# Nanobody substitutions against an SCP2 domain-containing protein

The target was an SCP2 domain-containing protein from Pseudomonadota.

Target sequence: MTLPLETLKERAAGDALLARFALDFDCALLIGDGDTDWLVRITRGEVVQVTKGPFIMPKTDLRLRAASDTWSKFLAPVPPPGYHDLLALRRFRRIQIEGDIQLMSAYLFYLKRLFALLRA

Starting nanobody, numbered sequentially along the chain: QVQLQESGGGLVQPGGSLRLSCAASGSIFNIVLMGWYRQDPGKGRELVALINSGGRTNYAGSVKGRFTISRDNAKNTVYLEMSSLKPEDTAVYYCNAVKEGPDDTFPEFWGQGTQVTVSS

The two are predicted to dock like this:
């Protein structure tokens, strides 16, 4: 199962908890699902655009890439240990994280919630 | 597993001030966000103010400049200082806490509410 990123804008817009973590977050976020890249543009905490690649030299602040199998386990109704949250993926080197790491740390709970929204 | 106890509500004249308190107890180590909401008679519940674990705050536009949220980490207590109160501020005020839970979940907890009435 691939990440259902086509629906992310709608899922994010409907989520009151995500809005409470937003705190004026601006980010050009690249999400890699196996060989497929997605660009998620976040403006003042709102997901304003989600675009499927491929891209040529996209301008990004943060890039999070994992294999499709990794995302399938993360999306499972009961994720296996080590696949159960975003930090577990990082801890066990199942996700590659590049870019503005300080930005990621400042908005960590926003990002954790954003990815968790893809499970439903 | 988190108990929230509000206090400080009451009757006040327009232009007056009140201080609400919300004491958190129980399994509070991983609370990541606290806030105040209010429910106006005949309306839905609305956000008033938020404070995160790092001390950053956010306010509804209708209370900005008049209300201040703060916290006392030693007492695990969050305050709402309300000044220049208007009849429109009349509502039941609820304390809310959000924890970081397993699997990128964010369980929420609510207090019982405290009545604030602004009337001559």
């Amino acid at each position: 199962m691939t990440l259902p990123l086509e629906t992310l804008k709608e899922r994010a817009a409907g989520d009151a908890l995500l809005a409470r973590f937003a705190l004026d977050f601006d980010c050009a976020l690249l999400i890699g699902d196996g060989d497929t890249d997605w660009l998620v543009r976040i403006t003042r905490g709102e997901v304003v655009q989600v675009t499927k690649g491929p891209f040529i030299m996209p301008k990004t602040d943060l890039r999070l890439r994992a294999a499709s199998d990794t995302w399938s386990k993360f999306l499972a109704p009961v994720p296996p240990p080590g696949y159960h949250d975003l930090l577990a993926l990082r801890r066990f080197r199942r996700i590659q994280i590049e870019g503005d790491i300080q930005l990621m740390s400042a908005y960590l709970f926003y990002l954790k919630r954003l990815f968790a929204l893809l499970r439903a | 597993q988190v108990q929230l106890q509000e206090s400080g509500g009451g009757l006040v004249q327009p232009g007056g001030s009140l201080r609400l308190s919300c004491a958190a107890s129980g399994s509070i180590f991983n609370i990541v966000l606290m806030g105040w909401y209010r429910q106006d008679p005949g309306k839905g519940r609305e956000l008033v103010a938020l404070i995160n674990s790092g001390g950053r705050t956010n306010y509804a536009g209708s209370v900005k400049g008049r209300f201040t949220i703060s916290r006392d980490n030693a007492k695990n207590t969050v305050y709402l200082e309300m000044s220049s109160l208007k009849p429109e501020d009349t509502a039941v005020y609820y304390c809310n806490a959000v924890k970081e839970g397993p699997d990128d979940t964010f369980p929420e907890f609510w207090g019982q509410g405290t009545q604030v009435t602004v009337s001559s």

All structures and changes in binding described here were predicted computationally, and none was observed experimentally.

## Round 1: Asp103→Ile

The nanobody's Asp103, in CDR3, made a backbone hydrogen bond to the target's Arg119. With isoleucine there, the design was expected to bind about as well as before, so the starting sequence remained the template. Ile103 kept the bond and reached the target's Pro79, but the binder's Phe106 lost contact with the target's Lys112, perhaps offsetting that gain.

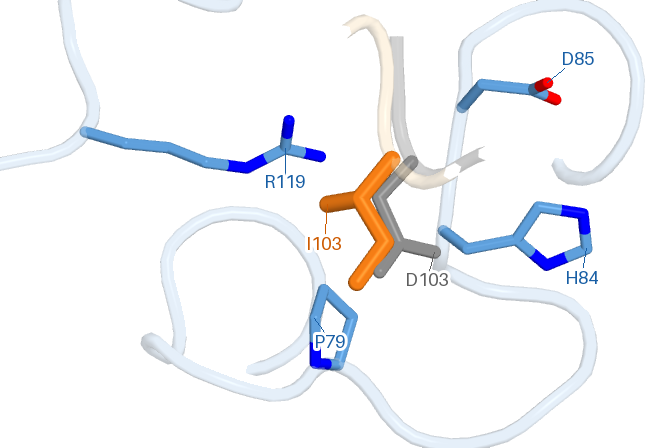
Asp103→Ile near the target's Pro79, His84, Asp85 and Arg119, with the old side chain gray, the new one orange and target residues blue. Here and below, any dashes link polar atoms that lie close in one sampled model; the discussion ignores those that don't recur across predictions.

## Round 2: Leu50→Tyr and Phe106→Val

Leu50 in CDR2 rested against the target's Arg20, while Phe106 in CDR3 lay among its Leu17, Phe21, Phe109, Lys112 and Arg113. The variant was expected to be a much weaker binder and was discarded. No reliable complex emerged. Crowding by tyrosine or a cavity left by valine could have been responsible.

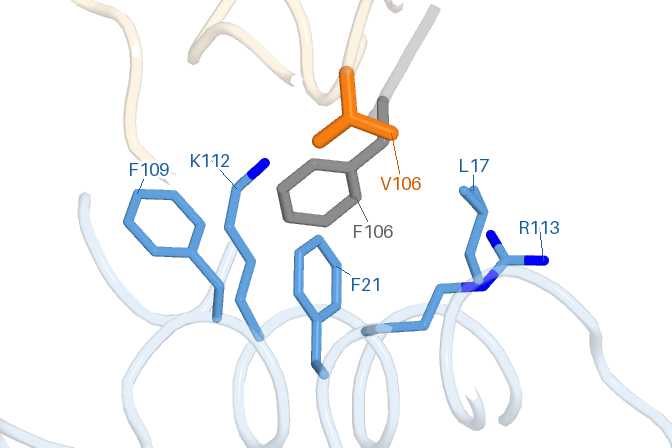
Phe106→Val with the target's Leu17, Phe21, Phe109, Lys112 and Arg113.

## Round 3: Leu33→Met and Pro102→Gly

Leu33 in CDR1 touched the target's Arg20 and Phe21, whereas Pro102 in CDR3 had no consistent partner. Weaker binding was predicted, and the template stood. Met33 retained only Phe21, and Gly102 made no lasting contact. Either poorer packing at Arg20 or a loop loosened by glycine might explain the decline.

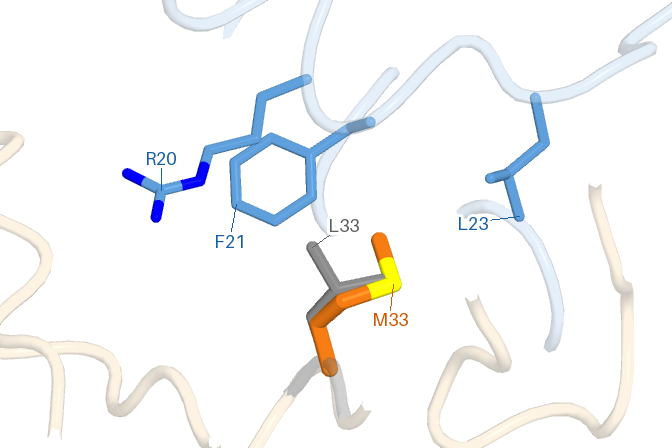
Leu33→Met beside the target's Arg20, Phe21 and Leu23, with the old binder superimposed on the new pose.

## Round 4: Leu33→Phe and Glu100→Pro

Leu33 was replaced again, this time with Glu100 of CDR3, which contacted the target's Phe109 and formed a salt bridge with its Lys112. This pair was expected to make a far weaker binder and was dropped. The complex could not be modelled with confidence. The ring may have been too bulky beside Arg20 and Phe21, or proline may have distorted the loop.

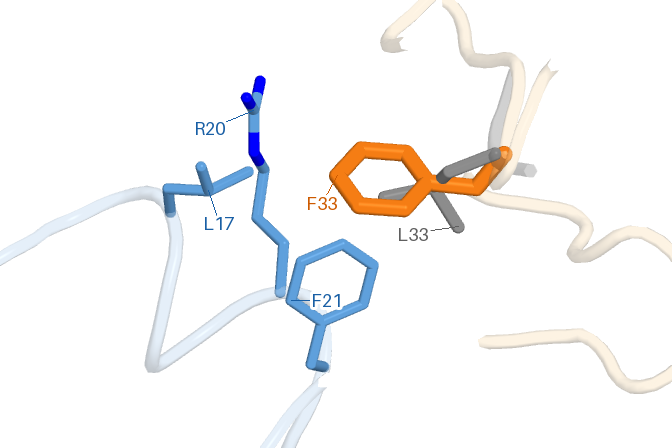
Leu33→Phe near the target's Leu17, Arg20 and Phe21, with the variant superimposed on the earlier design's pose.

## Round 5: Leu50→Gly and Arg56→Pro

In CDR2, Leu50 met the target's Arg20 and Arg56 met its Leu23. The result was expected to be a weaker binder and was not kept. Gly50 had no stable contact, while Pro56 touched the target's Leu23, Ala106 and Tyr107. Among other shifts, the binder's Asp103 lost its bond to Arg119, suggesting that changes in CDR2 had affected the seating of CDR3.

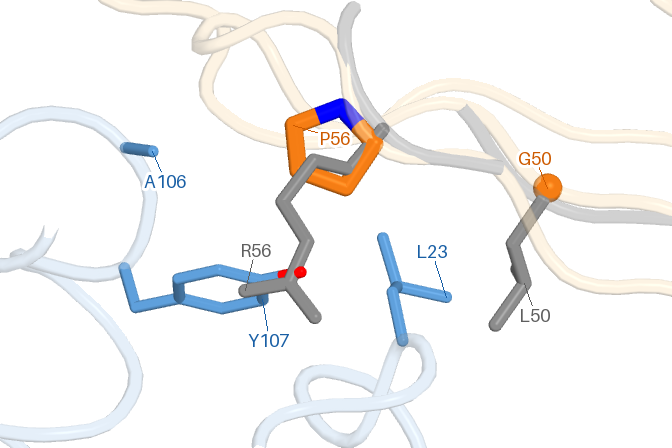
Arg56→Pro and Leu50→Gly with the target's Leu23, Ala106 and Tyr107, the old binder overlaid on the new pose.

## Round 6: Val98→Phe and Glu108→Met

Within CDR3, Val98 only grazed the target's Leu17, Arg20 and Phe21, and Glu108 formed a salt bridge with Arg20. Predicted binding fell sharply, leaving the template unchanged. No dependable pose was found. Methionine could not supply the charge pair, and phenylalanine may have lacked room, but their effects were not separable.

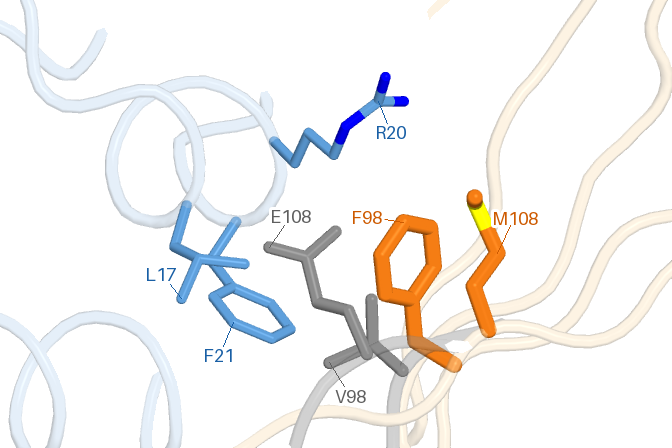
Val98→Phe and Glu108→Met beside the target's Leu17, Arg20 and Phe21.

## Round 7: Glu108→Ser

Here Glu108, the salt-bridge partner of the target's Arg20, was changed alone. Serine was expected to give a weaker binder and was rejected. It still hydrogen-bonded to Arg20, but the binder's Asp103 and Asp104 lost contacts with the target's Arg119 and Asp85, respectively. A neutral hydroxyl apparently anchored CDR3 less well than a carboxylate.

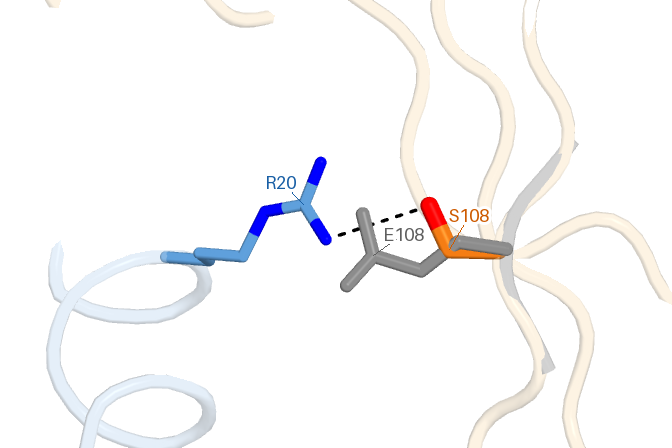
Glu108→Ser at the target's Arg20, with the old binder overlaid on the new pose.

## Round 8: Asp103→Tyr

Asp103, bonded through the backbone to the target's Arg119, was next replaced by tyrosine. The design was expected to be a stronger binder and became the template. Tyr103 preserved the bond and lay against the target's Pro79 and His84, with no losses elsewhere. Its ring probably helped by covering loop surface that aspartate had left unused, and it reached further than isoleucine had.

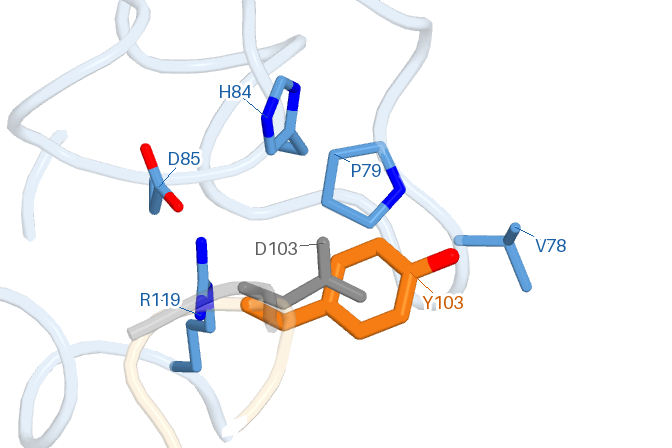
Asp103→Tyr with the target's Val78, Pro79, His84, Asp85 and Arg119.

## Round 9: Leu50→Val and Glu100→Leu

Leu50 adjoined the target's Arg20, and Glu100 engaged its Phe109 and Lys112. Essentially no change in binding was predicted, and the Tyr103 template was retained. Val50 still met Arg20, while Leu100 touched Lys112 but gave up Phe109 and the salt bridge. That bridge therefore seemed dispensable, at least alongside Val50.

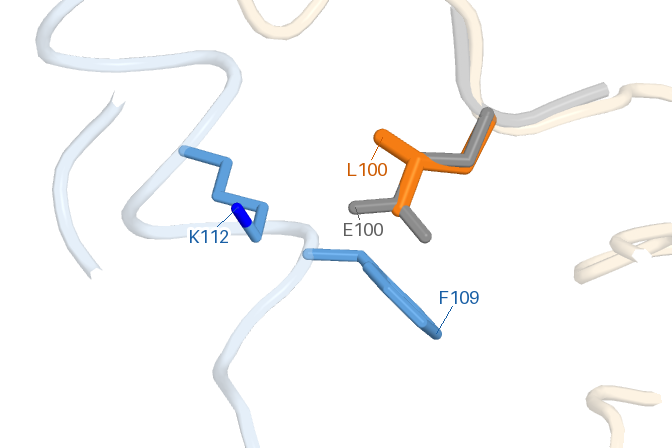
Glu100→Leu next to the target's Phe109 and Lys112.

## Round 10: Arg56→Tyr

Arg56 of CDR2 lay against the target's Leu23. A much weaker binder was expected from tyrosine, so arginine stayed. Tyr56 touched the target's Ala106 and Tyr107 instead, and the binder's Asn52 took up Leu23. In CDR3, Asp104 lost its hydrogen bond to the backbone of the target's Leu86, and Phe106 lost Lys112. As with Pro56, the new contacts may have come at the cost of CDR3's fit.

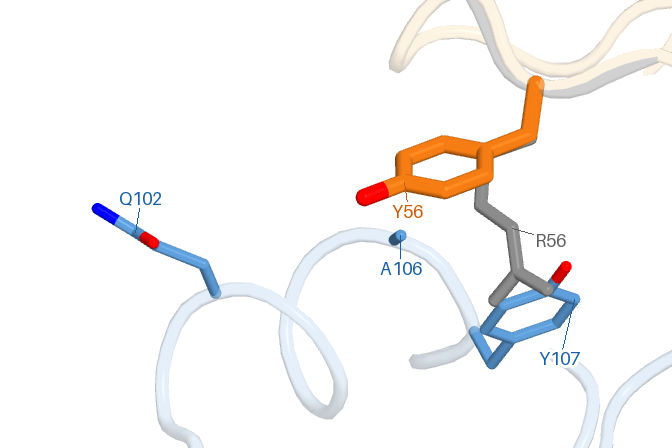
Arg56→Tyr near the target's Gln102, Ala106 and Tyr107, with the old binder superimposed on the new pose.

## Round 11: Asn58→Ala

Asn58, also in CDR2, likewise touched the target's Leu23. The alanine variant, expected to be a weaker binder, was set aside. Ala58 scarcely reached Leu23, although the binder's Asn52 gained contact with it. The Leu86 hydrogen bond and Phe106's contact with Lys112 vanished again, and the binder's Glu100 approached the like-charged Asp85 of the target. Asn58 may thus have helped to orient the whole nanobody.

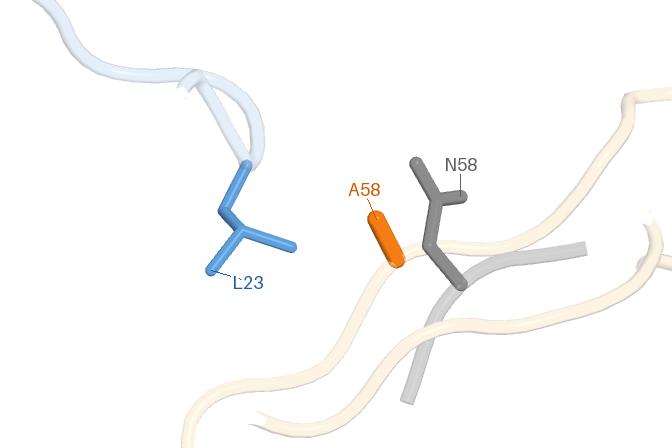
Asn58→Ala beside the target's Leu23.

## Round 12: Phe106→Ile

The binder's Phe106 spanned the target's Leu17, Phe21, Phe109, Lys112 and Arg113. Isoleucine was expected to make a far weaker binder and was not adopted. It retained only Leu17, and the binder's Tyr103 left Pro79 and His84. New CDR2 contacts with the target's Leu23 and Ala106 did not compensate. A smaller, branched side chain presumably could not fill the space between these helices as the flat ring had.

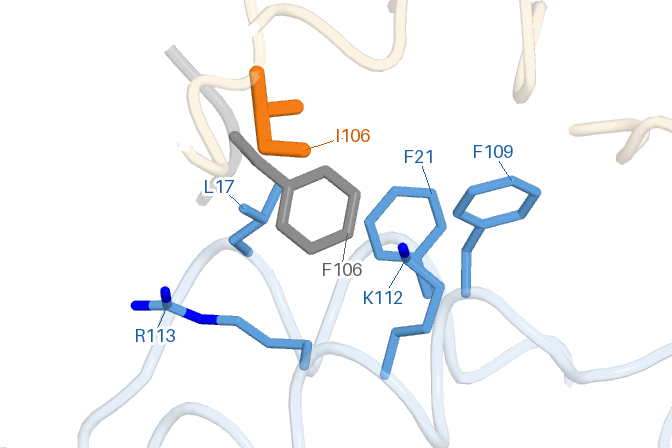
Phe106→Ile among the target's Leu17, Phe21, Phe109, Lys112 and Arg113.

## Round 13: Glu100→Ile and Asp104→Tyr

Both CDR3 acids formed salt bridges with the target's Lys112. Glu100 also touched Phe109, while Asp104 bonded to the Leu86 backbone and sat against the like-charged Asp85. The double substitution was expected to weaken binding, and the template was kept.

Ile100 still touched Phe109 and Lys112. Tyr104 kept the Leu86 bond, hydrogen-bonded to Asp85 and added the target's Phe74 and Phe115. However, both salt bridges were gone, and the binder's Phe106 lost Phe109. Leaving Lys112 without an acidic partner may have outweighed the added packing.

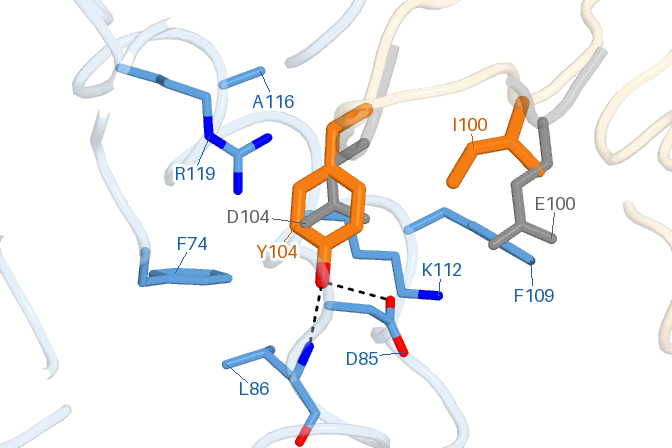
Asp104→Tyr and Glu100→Ile with the target's Phe74, Asp85, Leu86, Phe109, Lys112, Ala116 and Arg119.

## Round 14: Leu33→Asn and Tyr103→Trp

Leu33 rested on the target's Arg20 and Phe21, and Tyr103 contacted its Pro79, His84 and Arg119. This combination was expected to be a much weaker binder and went no further. Trp103 kept those contacts and added the target's Val78, but Asn33 only brushed its former partners. Losing hydrophobic contact at position 33 was the likelier cause, although it was not tested alone.

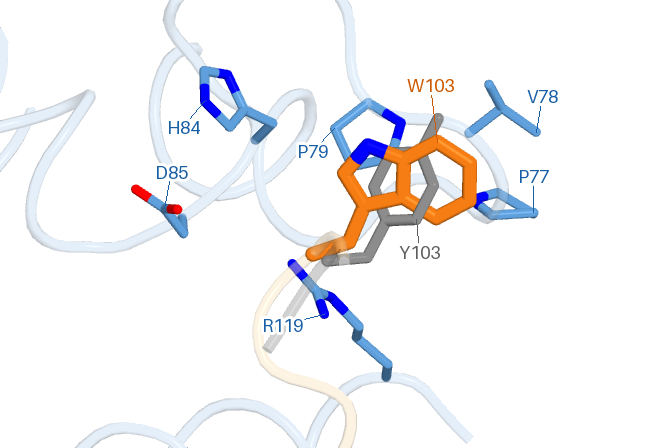
Tyr103→Trp with the target's Pro77, Val78, Pro79, His84, Asp85 and Arg119.

## Round 15: Asn52→Leu and Tyr103→Arg

Asn52 in CDR2 made only marginal contact with the target's Leu23, while Tyr103 covered Pro79 and His84 and bonded to Arg119. A stronger binder was expected, and both substitutions entered the template. Leu52 settled against Leu23, a natural hydrophobic pairing. Arg103 kept Pro79 and the backbone bond but lost His84, and the binder's Glu100 lost its packing, though not its salt bridge, with Lys112. The contacts pointed toward Leu52, but neither substitution could be credited alone.

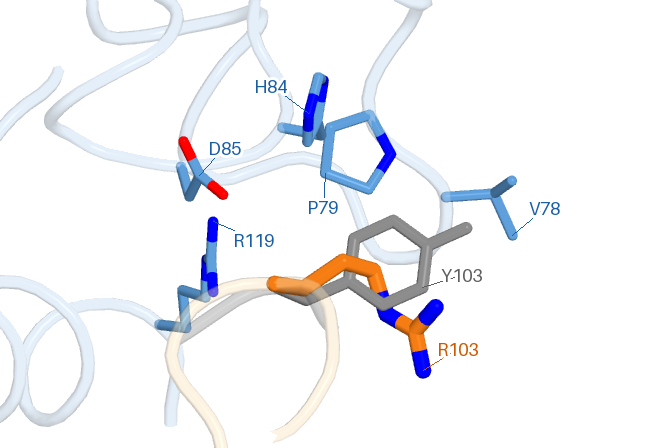
Tyr103→Arg near the target's Val78, Pro79, His84, Asp85 and Arg119.

## Round 16: Phe106→Val

Phe106, still seated among the target's Leu17, Phe21, Phe109, Lys112 and Arg113, was changed to valine on its own. The design was expected to be a far weaker binder and was discarded. It yielded no trustworthy complex, probably because valine left too much space empty. This substitution could therefore have sufficed to explain round 2.

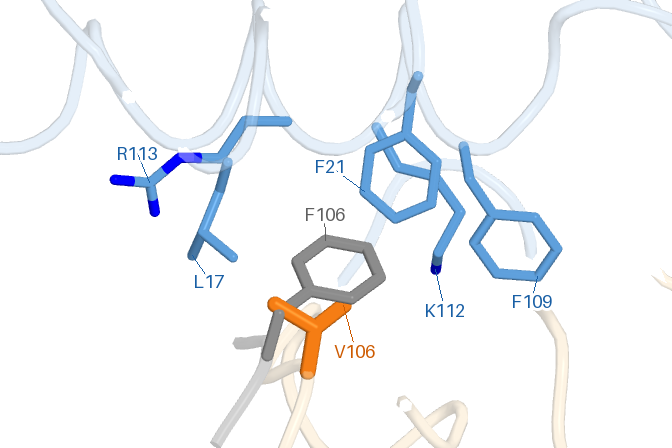
Phe106→Val at the target's Leu17, Phe21, Phe109, Lys112 and Arg113.

## Round 17: Asp104→Gly

Asp104 paired with the target's Lys112, bonded to its Leu86 backbone and lay close to Asp85. With glycine, predicted binding dropped steeply, so aspartate was retained. Gly104 merely skimmed the target's Arg113, Ala116 and Arg119, and Phe106 of the binder lost Lys112. Aspartate's polar bonds were apparently worth more than relief from repulsion by Asp85, though added flexibility may also have hurt.

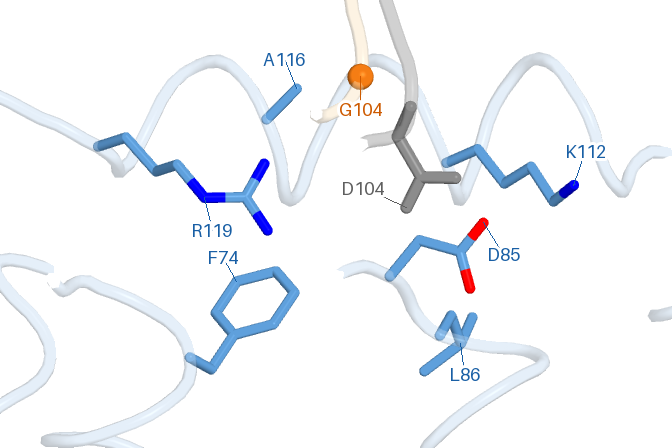
Asp104→Gly with the target's Phe74, Asp85, Leu86, Lys112, Ala116 and Arg119.

## Round 18: Leu52→Met and Phe106→Leu

Leu52 touched the target's Leu23, and Phe106 linked its Leu17 and Phe21 with Phe109, Lys112 and Arg113. The variant was expected to be a much weaker binder, and the template stood. Met52 added Phe21, and the binder's Asp104 gained a salt bridge to Arg119, but Leu106 held only Leu17 and Phe21. Given the valine and isoleucine results, loss of the ring was the probable cause.

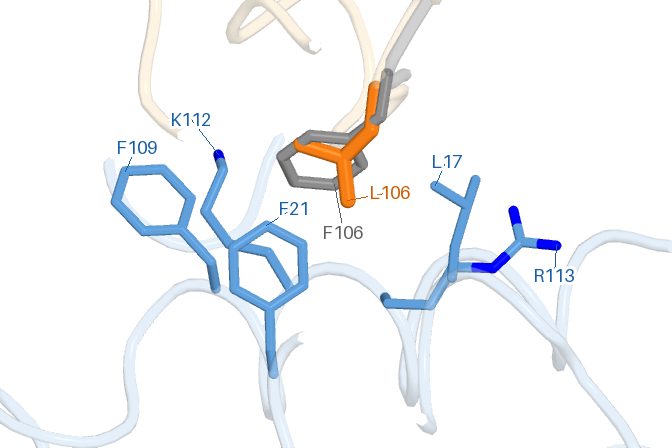
Phe106→Leu among the target's Leu17, Phe21, Phe109, Lys112 and Arg113.

## The final design and the target's preferences

The best design came from round 15 and differed from the start by Asn52→Leu and Asp103→Arg, the latter by way of tyrosine. Its interface was modelled with confidence, and it was expected to be a much stronger binder than the starting nanobody.

Final sequence: QVQLQESGGGLVQPGGSLRLSCAASGSIFNIVLMGWYRQDPGKGRELVALILSGGRTNYAGSVKGRFTISRDNAKNTVYLEMSSLKPEDTAVYYCNAVKEGPRDTFPEFWGQGTQVTVSS

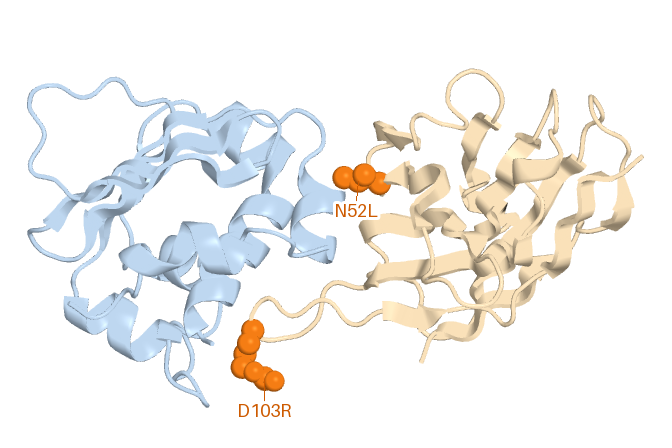
The final complex, with the target pale blue, the binder pale orange and side chains differing from the start shown as orange spheres.

The predictions favored an aromatic anchor at binder position 106, where phenylalanine joined the target's helical Leu17 and Phe21 to Phe109, Lys112 and Arg113. They also favored acids facing the target's basic residues: Asp104 at Lys112 and the Leu86 backbone, and Glu108 at Arg20. Glu100 appeared more replaceable. The binder's Tyr37 and Asn96, both hydrogen-bonded to Arg20, and Val32, against Phe21 and Phe109, were never varied.

Around this core, the preferred designs had leucine at position 33, leucine or valine at 50, and Leu52, Arg56 and Asn58 around the target's Leu23. Position 103 was the most accommodating, with the favored designs placing tyrosine or arginine against Pro79 while preserving the backbone bond to Arg119.

The predictions argued against smaller aliphatic residues at 106, removal of the acid at 104 or 108, tyrosine at 56 and alanine at 58. Added contacts at the edge of the site did not make up for disturbing the CDR3 anchors.